The target is a nucleotide pyrophosphohydrolase.

Target sequence: MEQLINNIEQWSTERGLHEGSPIRQFDKLVEEFGELVKGQNKQDKEMIKDSVGDMFIVLTIMVQQIKKIMKIEDSDPLMQSAVIFSYILRDVELNTVDYILTLGELGDKLLVFTEERTDLVSLSYILTKITDLIALLDVTAHFNNTDIKTCVQQAYDEIKNRKGKIIDGKFIKEADL

Starting binder: RRRRRRKELEYRIAIAIAFIGVLRLNIRRLPRADIDEERKAKKKKILEKALKEAEEELAELEEELEEEEEEEE

Every structure and outcome here is a computer prediction, and none was measured in a lab.

What happens if the binder's first helix takes arginine 4 to glutamine, isoleucine 15 to glycine and asparagine 26 to methionine? The variant is predicted to bind about as well as the start, which stays the best design so far. Position 4 trades a salt bridge with the target's Glu73 for a hydrogen bond to the Lys71 backbone. Gly15 gives up isoleucine's packing against the target's Asp76 and Leu78, while Met26 extends its position's reach from Leu89 to Phe85 and Ser86. Losses and gains may cancel.

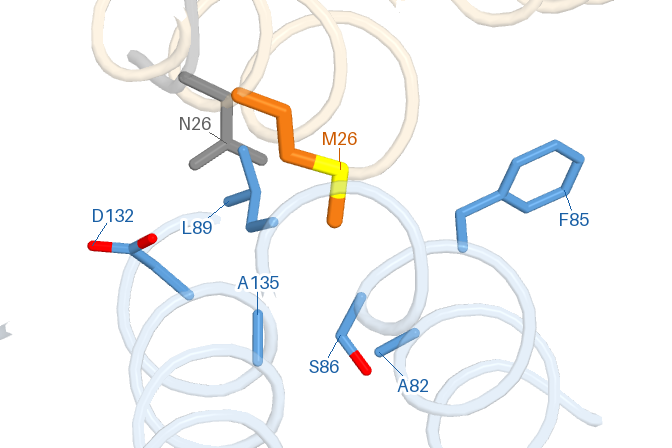
Asparagine 26 to methionine near the target's Phe85, Ser86 and Leu89, with the old side chain gray, the new one orange and target residues blue. Each close-up shows one of several predicted models, with close polar atoms joined by dashes; only those that persist from model to model count as bonds in the text.

What about glycine 21 to histidine and leucine 23 to phenylalanine, in the same helix? The pair is predicted to be harmless, but brings no gain and is not kept. Where glycine only grazed the target's Thr128, histidine rests against it and hydrogen bonds to Asp132. Phe23 meets the target's Phe85, as leucine did. An added contact need not improve a design.

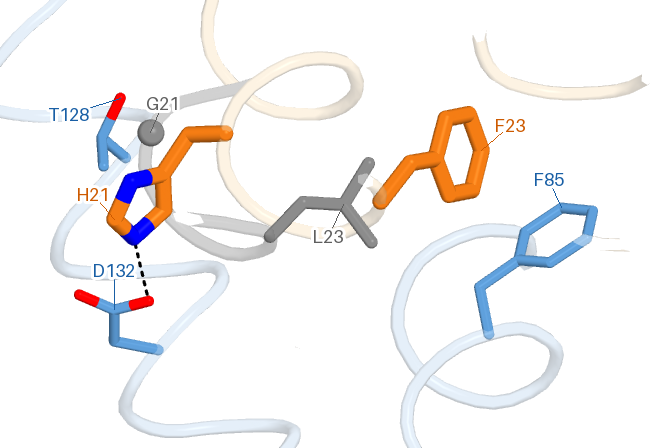
Glycine 21 to histidine and leucine 23 to phenylalanine, with the target's Phe85, Thr128 and Asp132.

How does the binder fare with glutamate 8 to arginine and lysine 43 to histidine? It is far less likely to bind, by the model, and the start stands. Glu8 lay against the target's Ile72 and hydrogen bonded to the loop backbone at Glu73 and Asp74. Lys43, in the binder's second helix, touched the target's Ile88 and bonded to its backbone. Arginine might seem a better neighbor for acidic Asp74, but it cannot accept hydrogen bonds as glutamate does. With no reliable placement for the variant, either mutation could be responsible.

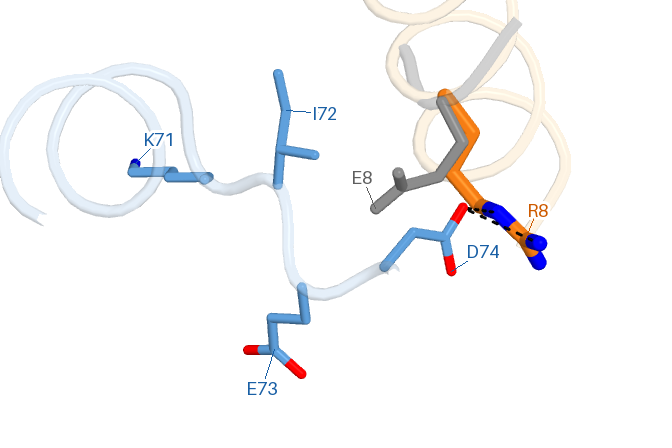
Glutamate 8 to arginine beside the target's Ile72, Glu73 and Asp74.

Suppose we take arginine 29 to lysine and alanine 50 to lysine? This variant is predicted to bind more tightly and becomes the best design so far. Arg29, in the first helix, only brushed the target's Asp98 and Leu136. Lys29 forms a salt bridge with Asp98 and lies against Leu89, which suits a greasy stem with a charged tip. Position 50, in the second helix, makes no consistent target contact before or after. Lys29 is thus the likelier cause, though it was not tested alone.

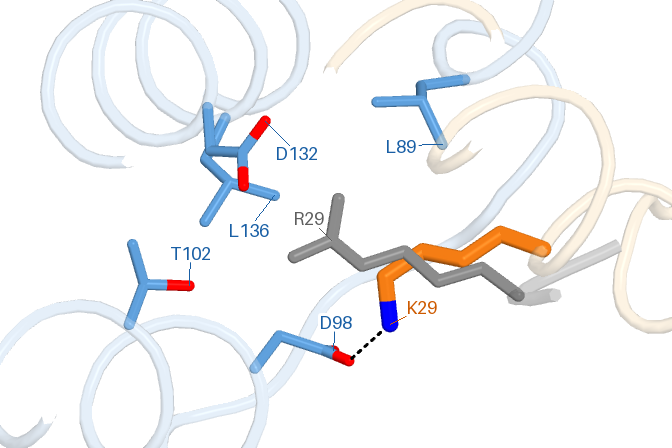
Arginine 29 to lysine, with the target's Leu89, Asp98 and Leu136.

With those lysines carried forward, what do alanine 14 to tyrosine and alanine 18 to leucine do? They are predicted to be very harmful and are dropped. The alanines sit a turn apart, facing a target helix: Ala14 against Leu123 and Ser124, Ala18 against Leu127 and Thr128. The model cannot place the variant with confidence, perhaps because such closely packed helices leave no room for larger side chains.

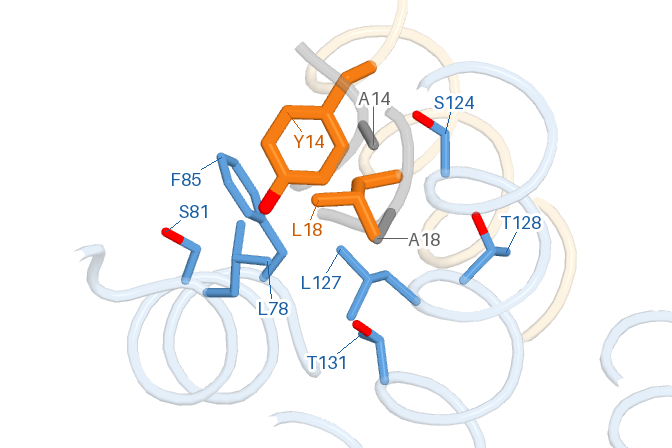
Alanine 14 to tyrosine and alanine 18 to leucine, with the target's Ser124, Leu127 and Thr128.

What follows from glutamate 10 to methionine, isoleucine 17 to glutamine and asparagine 26 to aspartate? Predicted binding is much weaker, so none is kept. Glu10 hardly reached the target, Ile17 leaned on its Ser124, and Asn26 hydrogen bonded to its backbone at Ile88 and Leu89. Aspartate lacks asparagine's hydrogen bond donor and would put a charge beside those nonpolar residues. That is a plausible cost, but the variant's position is too uncertain to confirm it.

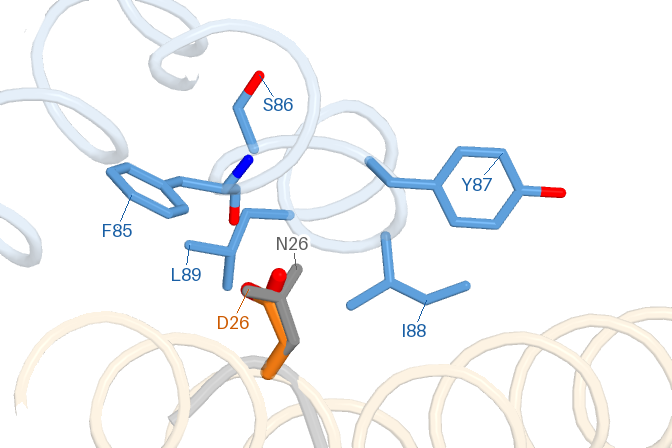
Asparagine 26 to aspartate, laid onto the earlier design's pose near the target's Ile88 and Leu89.

And alanine 18 to lysine with leucine 30 to isoleucine? By the model, this variant is much less likely to bind, and it is set aside. Leu30 touched the target's Ile88, and isoleucine keeps its greasy character. Lysine, however, brings length and charge to the spot against the target's Leu127 and Thr128. No dependable complex emerges, as with leucine at 18, which suggests that this position needs to stay small.

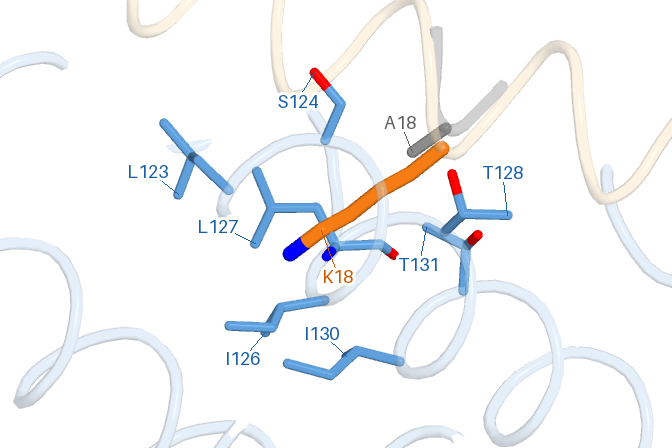
Alanine 18 to lysine, laid onto the earlier design's pose near the target's Leu127 and Thr128.

What is the effect of tyrosine 11 to proline, leucine 30 to phenylalanine and alanine 33 to proline? The set is predicted to do great harm and is discarded. Tyr11 nestled among the target's Lys67, Ile72, Leu123 and Leu127. Proline would remove that aromatic ring and could kink the first helix. The binder's Leu30 and loop residue Ala33 also had contacts, with Ile88 and Asp91 respectively, and without a trustworthy structure the blame cannot be divided.

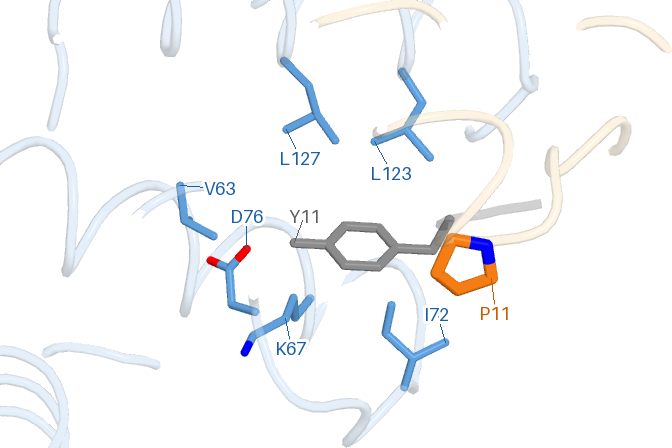
Tyrosine 11 to proline, laid onto the earlier design's pose among the target's Lys67, Ile72, Leu123 and Leu127.

Now, what of isoleucine 15 to methionine and leucine 47 to aspartate? The variant is predicted to bind far more weakly and is not kept. Ile15 touched the target's Pro77, and Leu47, in the second helix, covered its Ile88. The new contacts cannot be modelled reliably. Since position 15 accepted even glycine earlier, a charge against greasy Ile88 is the stronger suspect.

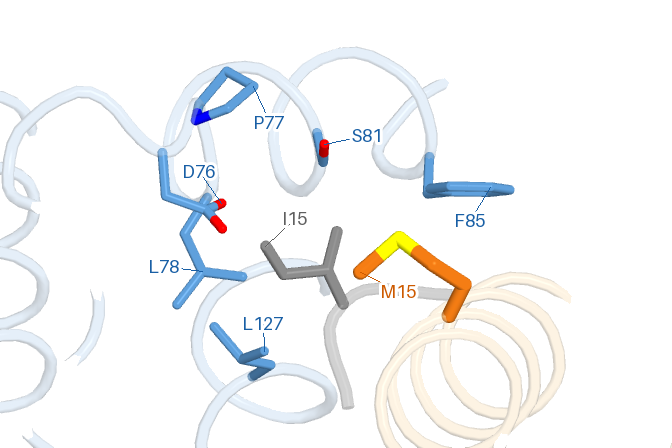
Isoleucine 15 to methionine, with the target's Asp76, Pro77 and Leu78.

How does the loop between the binder's helices respond to aspartate 34 to asparagine and isoleucine 35 to leucine? Predicted binding is essentially unchanged, and the best design so far stays. Residue 34 bonds to the target's Asp91 backbone to backbone, so a new side chain can leave that bond intact. Leu35 touches Asp91 just as isoleucine did.

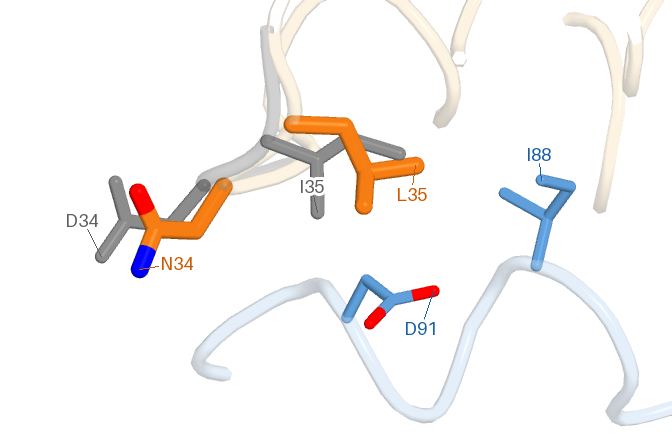
Aspartate 34 to asparagine and isoleucine 35 to leucine, with the target's Ile88 and Asp91.

What if glutamate 8 to arginine is paired with glutamate 10 to histidine? The model rates binding as far less likely, and both are dropped. Glu8 lay against the target's Ile72, while Glu10 only skimmed Leu120 and Leu123. Again the variant finds no convincing placement. Arg8 has now fared badly with different partners, which casts suspicion on it, although these light contacts do not explain so large a loss.

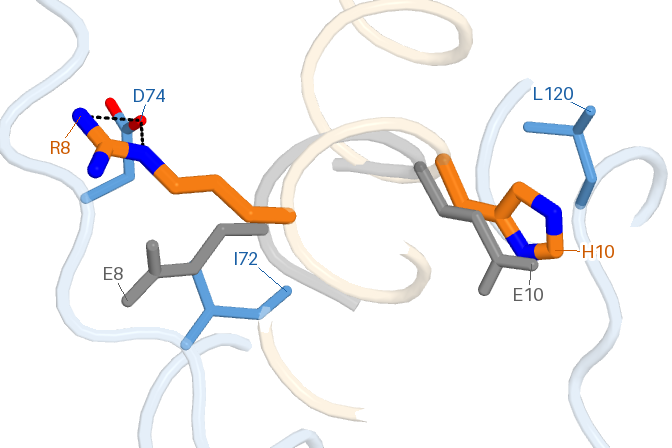
Glutamate 8 to arginine and glutamate 10 to histidine, with the target's Ile72, Asp74 and Leu120.

Where do glutamate 8 to asparagine, alanine 14 to isoleucine and asparagine 26 to histidine lead? They lead to much weaker predicted binding and are left behind. The original residues met the target at Ile72, at Leu123 and Ser124, and at Ile88 and Leu89, respectively. What replaces those contacts is uncertain. Crowding at 14 would fit the earlier tyrosine result, but the other mutations may contribute.

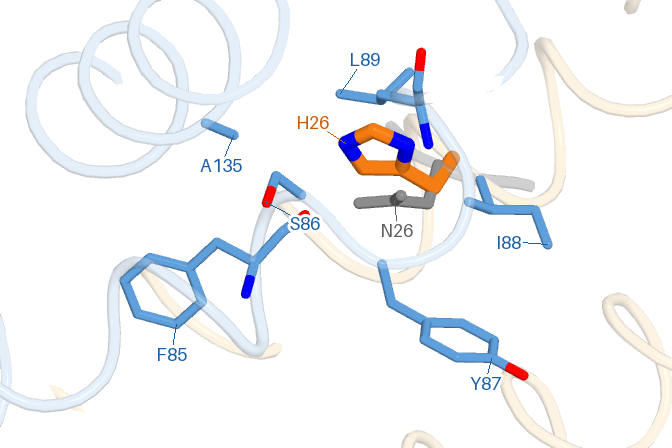
Asparagine 26 to histidine, laid onto the earlier design's pose near the target's Phe85, Ile88 and Leu89.

What comes of asparagine 26 to isoleucine, isoleucine 35 to leucine and lysine 49 to glutamate? This variant is far more likely to bind, by the model, and becomes the best design so far. Ile26 exchanges asparagine's hydrogen bonds for nonpolar contact with the target's Phe85 and Leu89. Leu35 leaves the target's Asp91 and only grazes Ile88, and position 49 has no lasting contact either way. The binder's Val22, Leu23 and Leu25 also gain contacts with Ala82, Phe85 and Leu136, respectively. A better hydrophobic fit around 26 probably helps, though Ile26 is not isolated, and methionine there brought no net gain in its own combination.

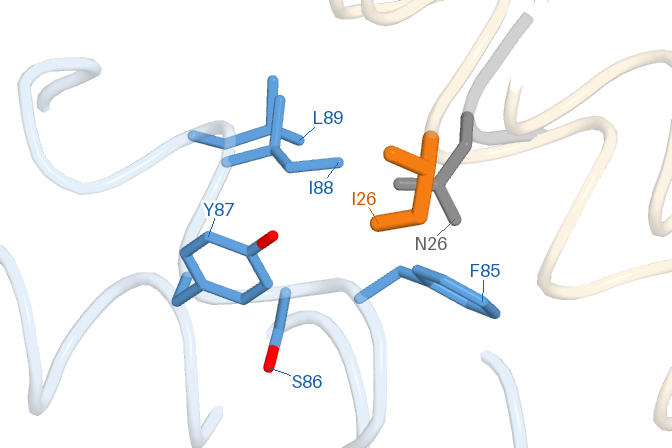
Asparagine 26 to isoleucine, with the target's Phe85, Ile88 and Leu89.

Building on that design, what do tyrosine 11 to tryptophan, valine 22 to glutamine and leucine 25 to phenylalanine offer? Together they are predicted to be neutral and are not adopted. Trp11 keeps tyrosine's contacts and also reaches the target's Val63, Ile66 and Asp76. Gln22 trades valine's packing against the target's Ala82 for backbone hydrogen bonds to Ala82 and Thr131. Phe25 meets Asp132 and Leu136, as leucine did. A gain at 11 could be masked by a cost elsewhere.

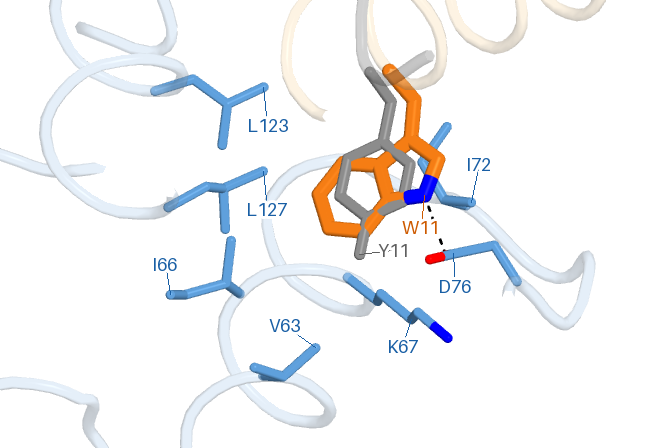
Tyrosine 11 to tryptophan among the target's Val63, Ile66, Lys67 and Leu127.

What happens when tyrosine 11 to tryptophan comes with isoleucine 15 to valine? The pair is predicted to be helpful and is kept. Trp11 again extends to the target's Val63 and Ile66, and now also touches Met70 and hydrogen bonds to Asp76. A broad ring with a hydrogen bond donor suits this greasy pocket with an acidic edge. Val15 settles against the target's Leu78, which isoleucine only brushed. The mutations sit a turn apart and may work together, so neither gets sole credit.

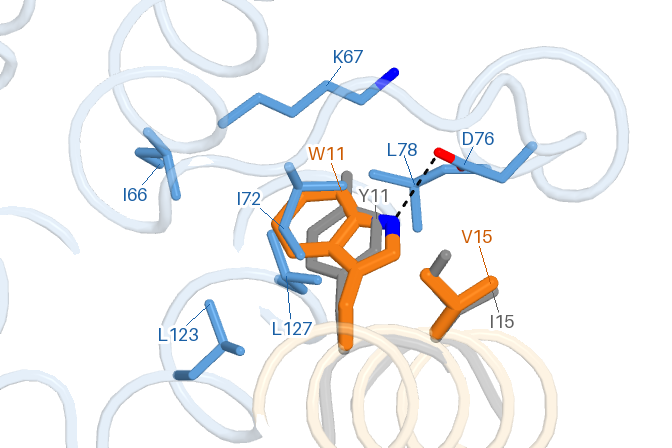
Tyrosine 11 to tryptophan and isoleucine 15 to valine, with the target's Ile66, Asp76 and Leu78.

This last variant is the best overall and is predicted to bind far more tightly than the start. It carries Trp11, Val15, Ile26, Lys29, Leu35, Glu49 and Lys50.

Final binder: RRRRRRKELEWRIAVAIAFIGVLRLIIRKLPRADLDEERKAKKKKILEEKLKEAEEELAELEEELEEEEEEEE

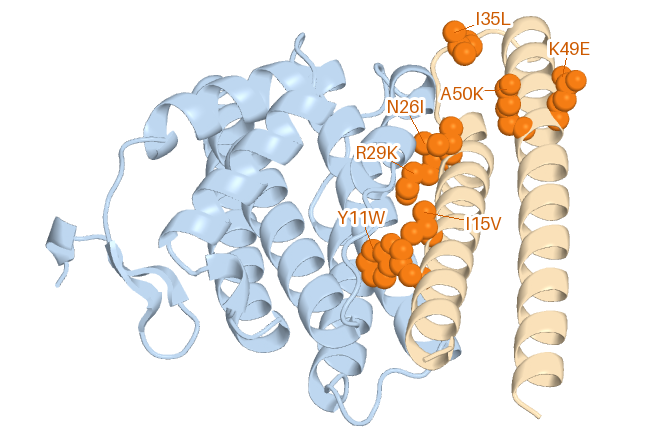
The final complex, with the target pale blue, the binder pale orange and side chains that differ from the start as orange spheres.

So what does this target want? The predictions favor a binder whose first helix carries most of the interface. It has a large aromatic residue at 11 for the pocket around the target's Ile66, Ile72 and Leu127, a compact nonpolar one at 15, and alanines at 14 and 18 against the target helix. Farther along, it offers hydrophobic side chains at 22, 23 and 26 to the target's Ala82, Phe85 and Leu89, and lysine at 29 to Asp98. In the second helix, Lys43 and Leu47 cover the target's Ile88.

The predictions disfavor bulk at 14 or 18, proline at 11, aspartate or histidine at 26, aspartate at 47 and replacing Glu8. Each of those warnings comes from combined mutations, so none is established alone.